# Nanobody edits at a mixed nonpolar and acidic site on IF-1

The site on *Campylobacter jejuni* translation initiation factor IF-1 posed a problem of mixed chemistry: aliphatic side chains and a histidine lay on strands, beside polar loops and several carboxylates. A binder had to cover nonpolar surface without stranding polar groups away from water. All structures and outcomes below came from computation, not from experiment.

Target sequence: MAKDDVIEIDGTVLEALPNANFKVELDNKHVILCHIAGKMRMHYIRIMPGDKVKVELTPYSLDKGRITFRYK

Starting nanobody (VHH) sequence: EVQLVESGGGLVQAGGSLRLFCAASGFTDSNTYASWLRQAPGKRREWVALIFPSGATLYADSVKDRFTISRDNAKNTVSLQMNSLKPEDTAIYFCARIRIEPSSTGARSSVYWGQGTQVTVSS

Numbering runs sequentially along each chain rather than by an antibody scheme. Each candidate was made from the baseline, the best design at that point, and all edits were in the binder.

## F52T + S109F

F52 in CDR2 lay against target L26 and H30. S109 in CDR3 touched target S61 and hydrogen-bonded to D63 and the L62 and D63 backbone. Owing to these edits, the predicted complex weakened, and the baseline stood. No reliable pose emerged, but losing either the ring or the hydroxyl could have been responsible.

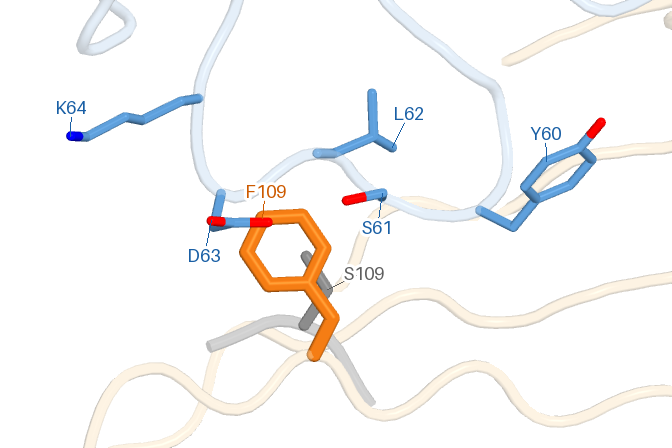
S109F is overlaid on the earlier pose near target Y60 to K64, with the old side chain gray, the new orange and the target blue. Dashes in these pictures mark polar contacts in a single prediction; the text counts only contacts that most of the models share.

## P53S + R108N

P53 in CDR2 grazed target H30, while R108 in CDR3 had no consistent partner. Predicted binding moved in neither direction, and the edits were dropped. S53 still grazed H30, and N108 stayed free. The hydrogen bond to H30 passed from binder Y33 to S54, perhaps an even trade, although some packing was lost.

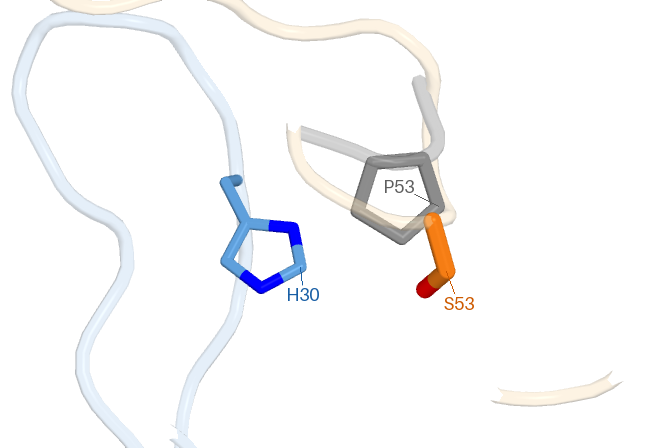
P53S is shown beside target H30.

## S35L + V111I

S35 in CDR1 brushed target P59, and V111 in CDR3 rested on target Y60. The effect on modelled binding was neutral, and neither edit was kept. L35 packed against P59 and I111 retained Y60, but contacts lost by binder R44, I98 and I100 may have offset any gain.

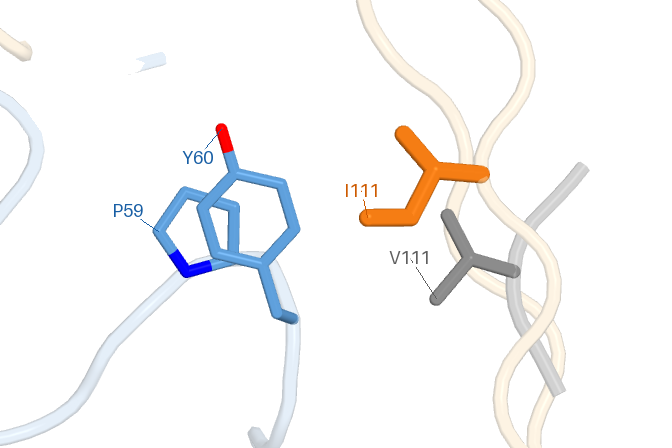
V111I is shown with target P59 and Y60.

## S54D + P102Y + S109R

S54 in CDR2 skimmed target H30, P102 in CDR3 had no steady contact, and S109 held the target's S61 to D63 loop. With these edits, the predicted complex strengthened, and the candidate became the baseline.

D54 packed against and hydrogen-bonded to target H30, and Y102 lightly touched target D63. R109 formed a salt bridge with D63 and a hydrogen bond to S61. These pairings plausibly outweighed losses that included the salt bridge from binder R45 to target D5, although no single edit could be credited.

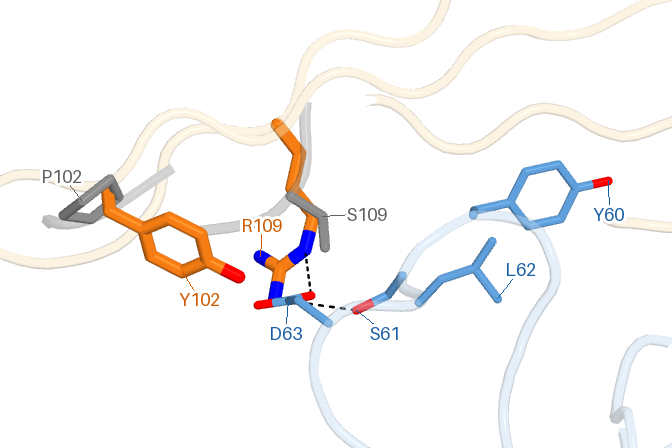
S109R and P102Y are shown with target Y60 to D63.

## F52H + D54G + L58Y

In CDR2, F52 and D54 engaged target H30, and L58 lay against target I9 and N28. The direction of predicted binding was sharply downward, and the edits were discarded. The candidate could not be placed confidently, possibly because two partners of H30 changed together.

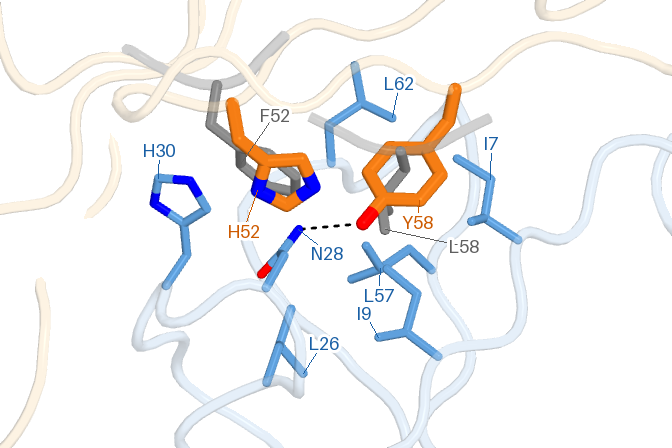
F52H and L58Y are shown among target residues including I7, I9, N28 and H30.

## A56L + Y102F

A56 in CDR2 sat against target N28 and H30, while Y102 grazed target D63. Judged against the baseline, the effect was a reduction in predicted binding, and neither edit was retained. Without a dependable pose, crowding by leucine and loss of the tyrosine hydroxyl both remained conjectures.

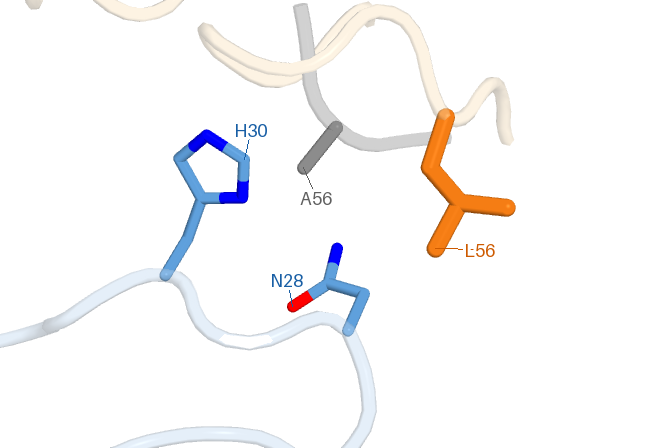
A56L is shown beside target N28 and H30.

## T57S + Y59V

In CDR2, T57 hydrogen-bonded through its backbone to target N28, and Y59 had no regular contact. After these edits, the modelled complex held about as before, and the baseline was unchanged. S57 kept the bond, as expected of a main-chain interaction. V59 remained unengaged, and binder L50 gained contact with target I7.

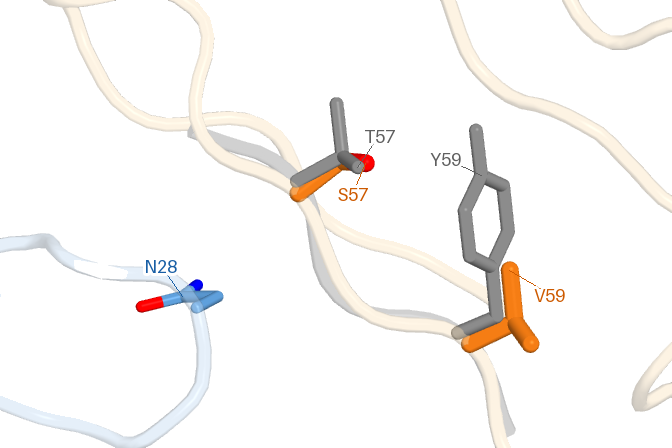
T57S and Y59V are shown with target N28.

## A56G + Y102H + R109L

A56 touched target N28 and H30, Y102 skimmed target D63, and R109 bonded to target S61 and D63. Predicted binding went steeply downward, so the baseline stood. No trustworthy pose was obtained. Leucine cannot form arginine's salt bridge and glycine lacks alanine's methyl group, so either may have contributed.

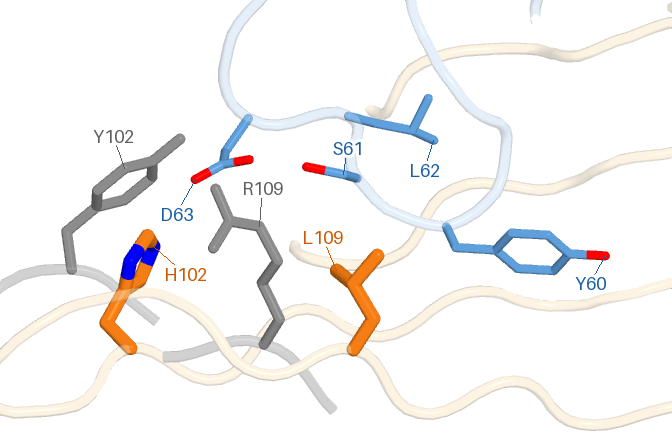
R109L and Y102H are shown with target Y60 to D63.

## S110T + V111M

In CDR3, S110 had no lasting contact, and V111 now only brushed target Y60. The effect on computed binding was an improvement, and both edits were carried forward. T110 remained free, whereas M111 packed against Y60. Binder F52 also gained target L57, and binder I98 gained target Y60 and L62. Methionine's flexible reach may have suited this surface better than branched valine or isoleucine, although it was not tested alone.

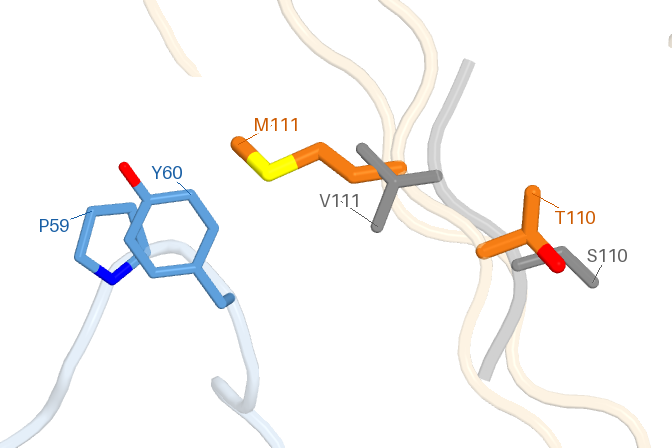
V111M and S110T are shown near target P59 and Y60.

## T57S + L58A + I98T

T57 bonded to target N28, L58 covered target I7 and I9, and I98 in CDR3 touched target Y60 and L62. Owing to these edits, the predicted complex strengthened, giving a new baseline.

S57 kept its backbone bond, A58 made only glancing contact, and T98 retained L62. Binder framework residue W47 gained a backbone-to-backbone hydrogen bond with target D4 and packing against target V6 and L57. Smaller side chains may have let the framework settle closer.

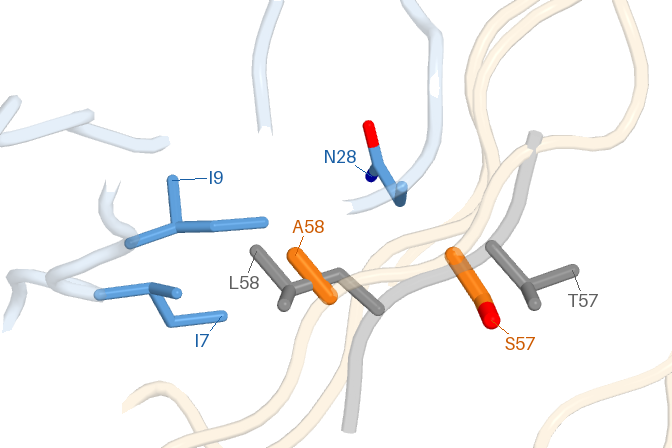
L58A and T57S are shown with target I7, I9 and N28.

## Y33W + D54K + S57D

Y33 in CDR1 rested on target L62, while D54 and S57 bonded to target H30 and N28, respectively. Predicted binding fell far below the baseline, and the edits were dropped. In a shifted pose, W33 touched H30 and L62, K54 left H30 for target K29, and D57 lost N28. Binder W47 lost its recently gained contacts. Charge reversal at position 54 was one plausible cause.

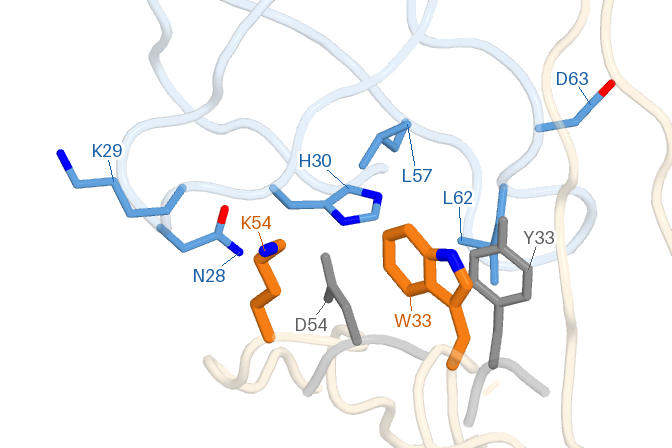
Y33W and D54K are shown among target residues including K29, H30 and L62.

## D29F + A34G

Neither D29 nor A34, both in CDR1, touched the target consistently. Relative to the baseline, the effect was an improvement in predicted binding, and both edits were adopted. F29 and G34 also made no steady contact, so the interface did not explain the result.

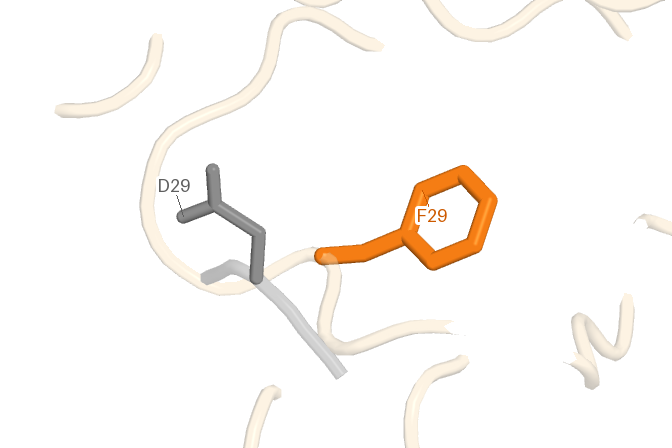
D29F is shown with no target residue near enough to draw.

## S57D + I100F

S57 bonded through its backbone to target N28, and I100 in CDR3 lay against target D63. With these edits, the modelled complex weakened, and the baseline stood. D57 kept the bond, and F100 covered target L62 and D63. However, D63 lost its salt bridge with binder R109 and a hydrogen bond that binder Y102 made in the baseline. The ring may have displaced these polar partners.

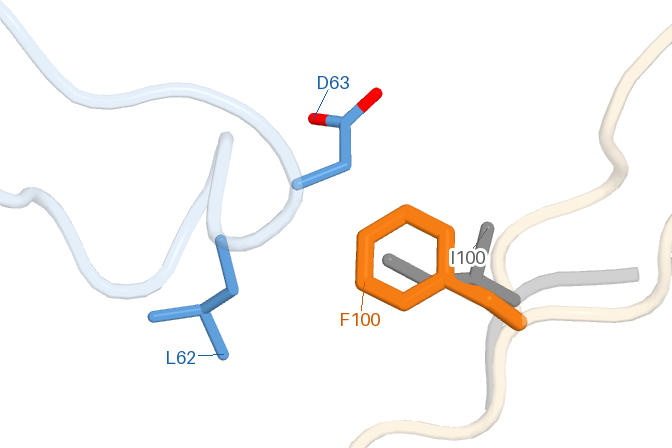
I100F is shown beside target L62 and D63.

## S57H + A58V

S57 held target N28, and A58 grazed target I7, I9 and N28. The direction of computed binding was strongly downward, and neither edit was kept. H57 preserved the backbone bond, V58 packed against I7 and I9, and binder R44 gained a salt bridge with target D4. These apparently favorable contacts left the decline unexplained.

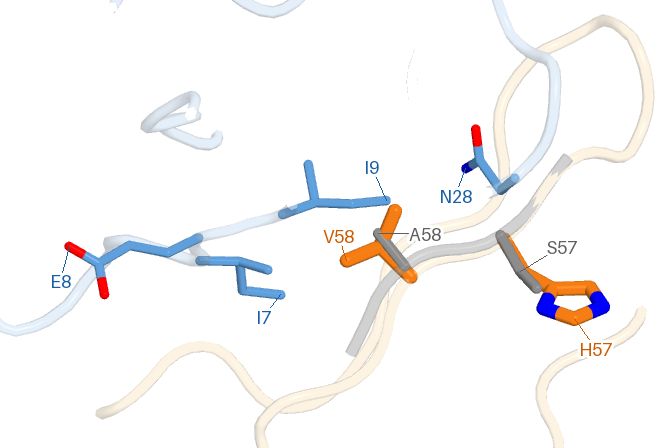
A58V and S57H are shown with target I7, E8, I9 and N28.

## Y33S + D54G + R109Q

Y33 touched target L62, D54 bonded to target H30, and R109 paired with target D63. The effect was a large reduction in predicted binding, and the candidate was set aside. Its pose was uncertain. Removing a ring and two charges probably loosened several parts of the interface at once.

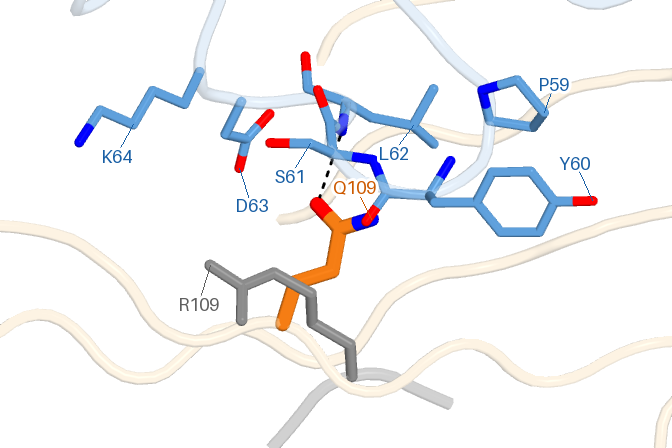
R109Q is shown with target P59 to K64.

## F52K + S57M

F52 lay against target H30, and the S57 backbone bonded to target N28. Owing to these edits, the predicted complex weakened greatly, and the baseline remained. No reliable pose emerged, as with the other F52 replacements. This suggested a preference for a phenyl ring beside H30, although F52 was never edited alone.

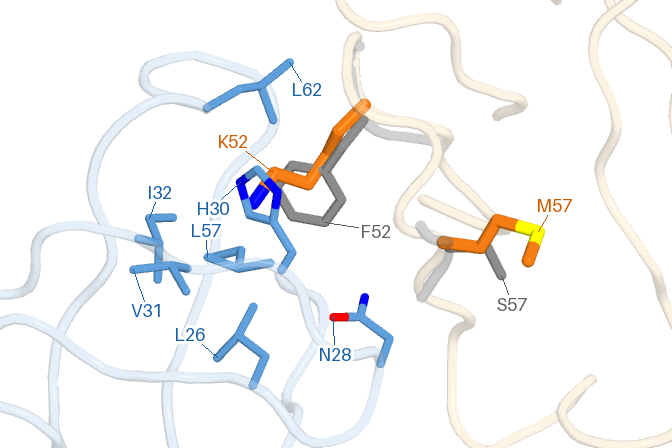
F52K and S57M are overlaid on the earlier pose near target residues including L26, N28 and H30.

## D54S + S57T

D54 packed against and hydrogen-bonded to target H30, while S57 bonded to target N28. Predicted binding moved sharply downward, and both reversions were discarded. Both hydrogen bonds survived, but S54 no longer packed against H30, and binder Y102 lost its bond to target D63. Because threonine and serine had seemed interchangeable at position 57, loss of the carboxylate was the likelier cause.

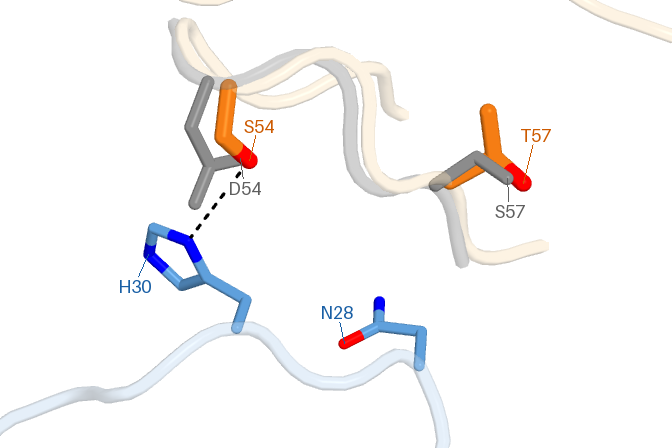
S57T and D54S are shown with target N28 and H30.

## D29F + A34G + S54D + T57S + L58A + I98T + P102Y + S109R + S110T + V111M

The best design was the baseline established by D29F + A34G. Its predicted binding was far better than that of the start, and its interface was modelled with moderate confidence.

Final sequence: EVQLVESGGGLVQAGGSLRLFCAASGFTFSNTYGSWLRQAPGKRREWVALIFPDGASAYADSVKDRFTISRDNAKNTVSLQMNSLKPEDTAIYFCARTRIEYSSTGARRTMYWGQGTQVTVSS

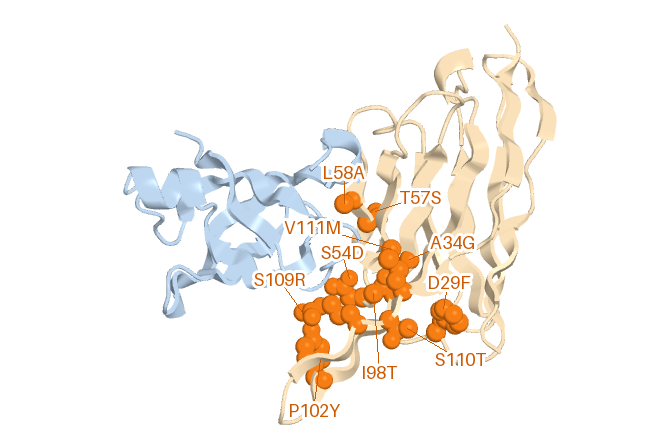
The whole final complex is shown with the target pale blue, the binder pale orange and side chains differing from the start as orange spheres.

The predictions favored a nonpolar center with specific polar partners around it. Binder W47 spread across target D5 to I7, L57 to P59 and L62. Binder Y33, L50 and T98 surrounded target L62, and flexible M111 finished against target P59. Around target H30 and N28, the favored binder arrangement was phenylalanine at 52, aspartate at 54, alanine at 56 and a backbone hydrogen bond from a small residue at 57. Target D63 was best served by binder R109 and Y102, with aliphatic I100 alongside. Binder D61 remained close to target E8, a like-charge pairing that no edit tested.

The predictions disfavored candidates that replaced binder F52, D54 or R109, or added bulk at binder positions 56 to 58 or 100. Because edits came in groups, each preference was an inference. Overall, the predictions favored extra packing only where the polar pairings with target H30 and D63 were preserved.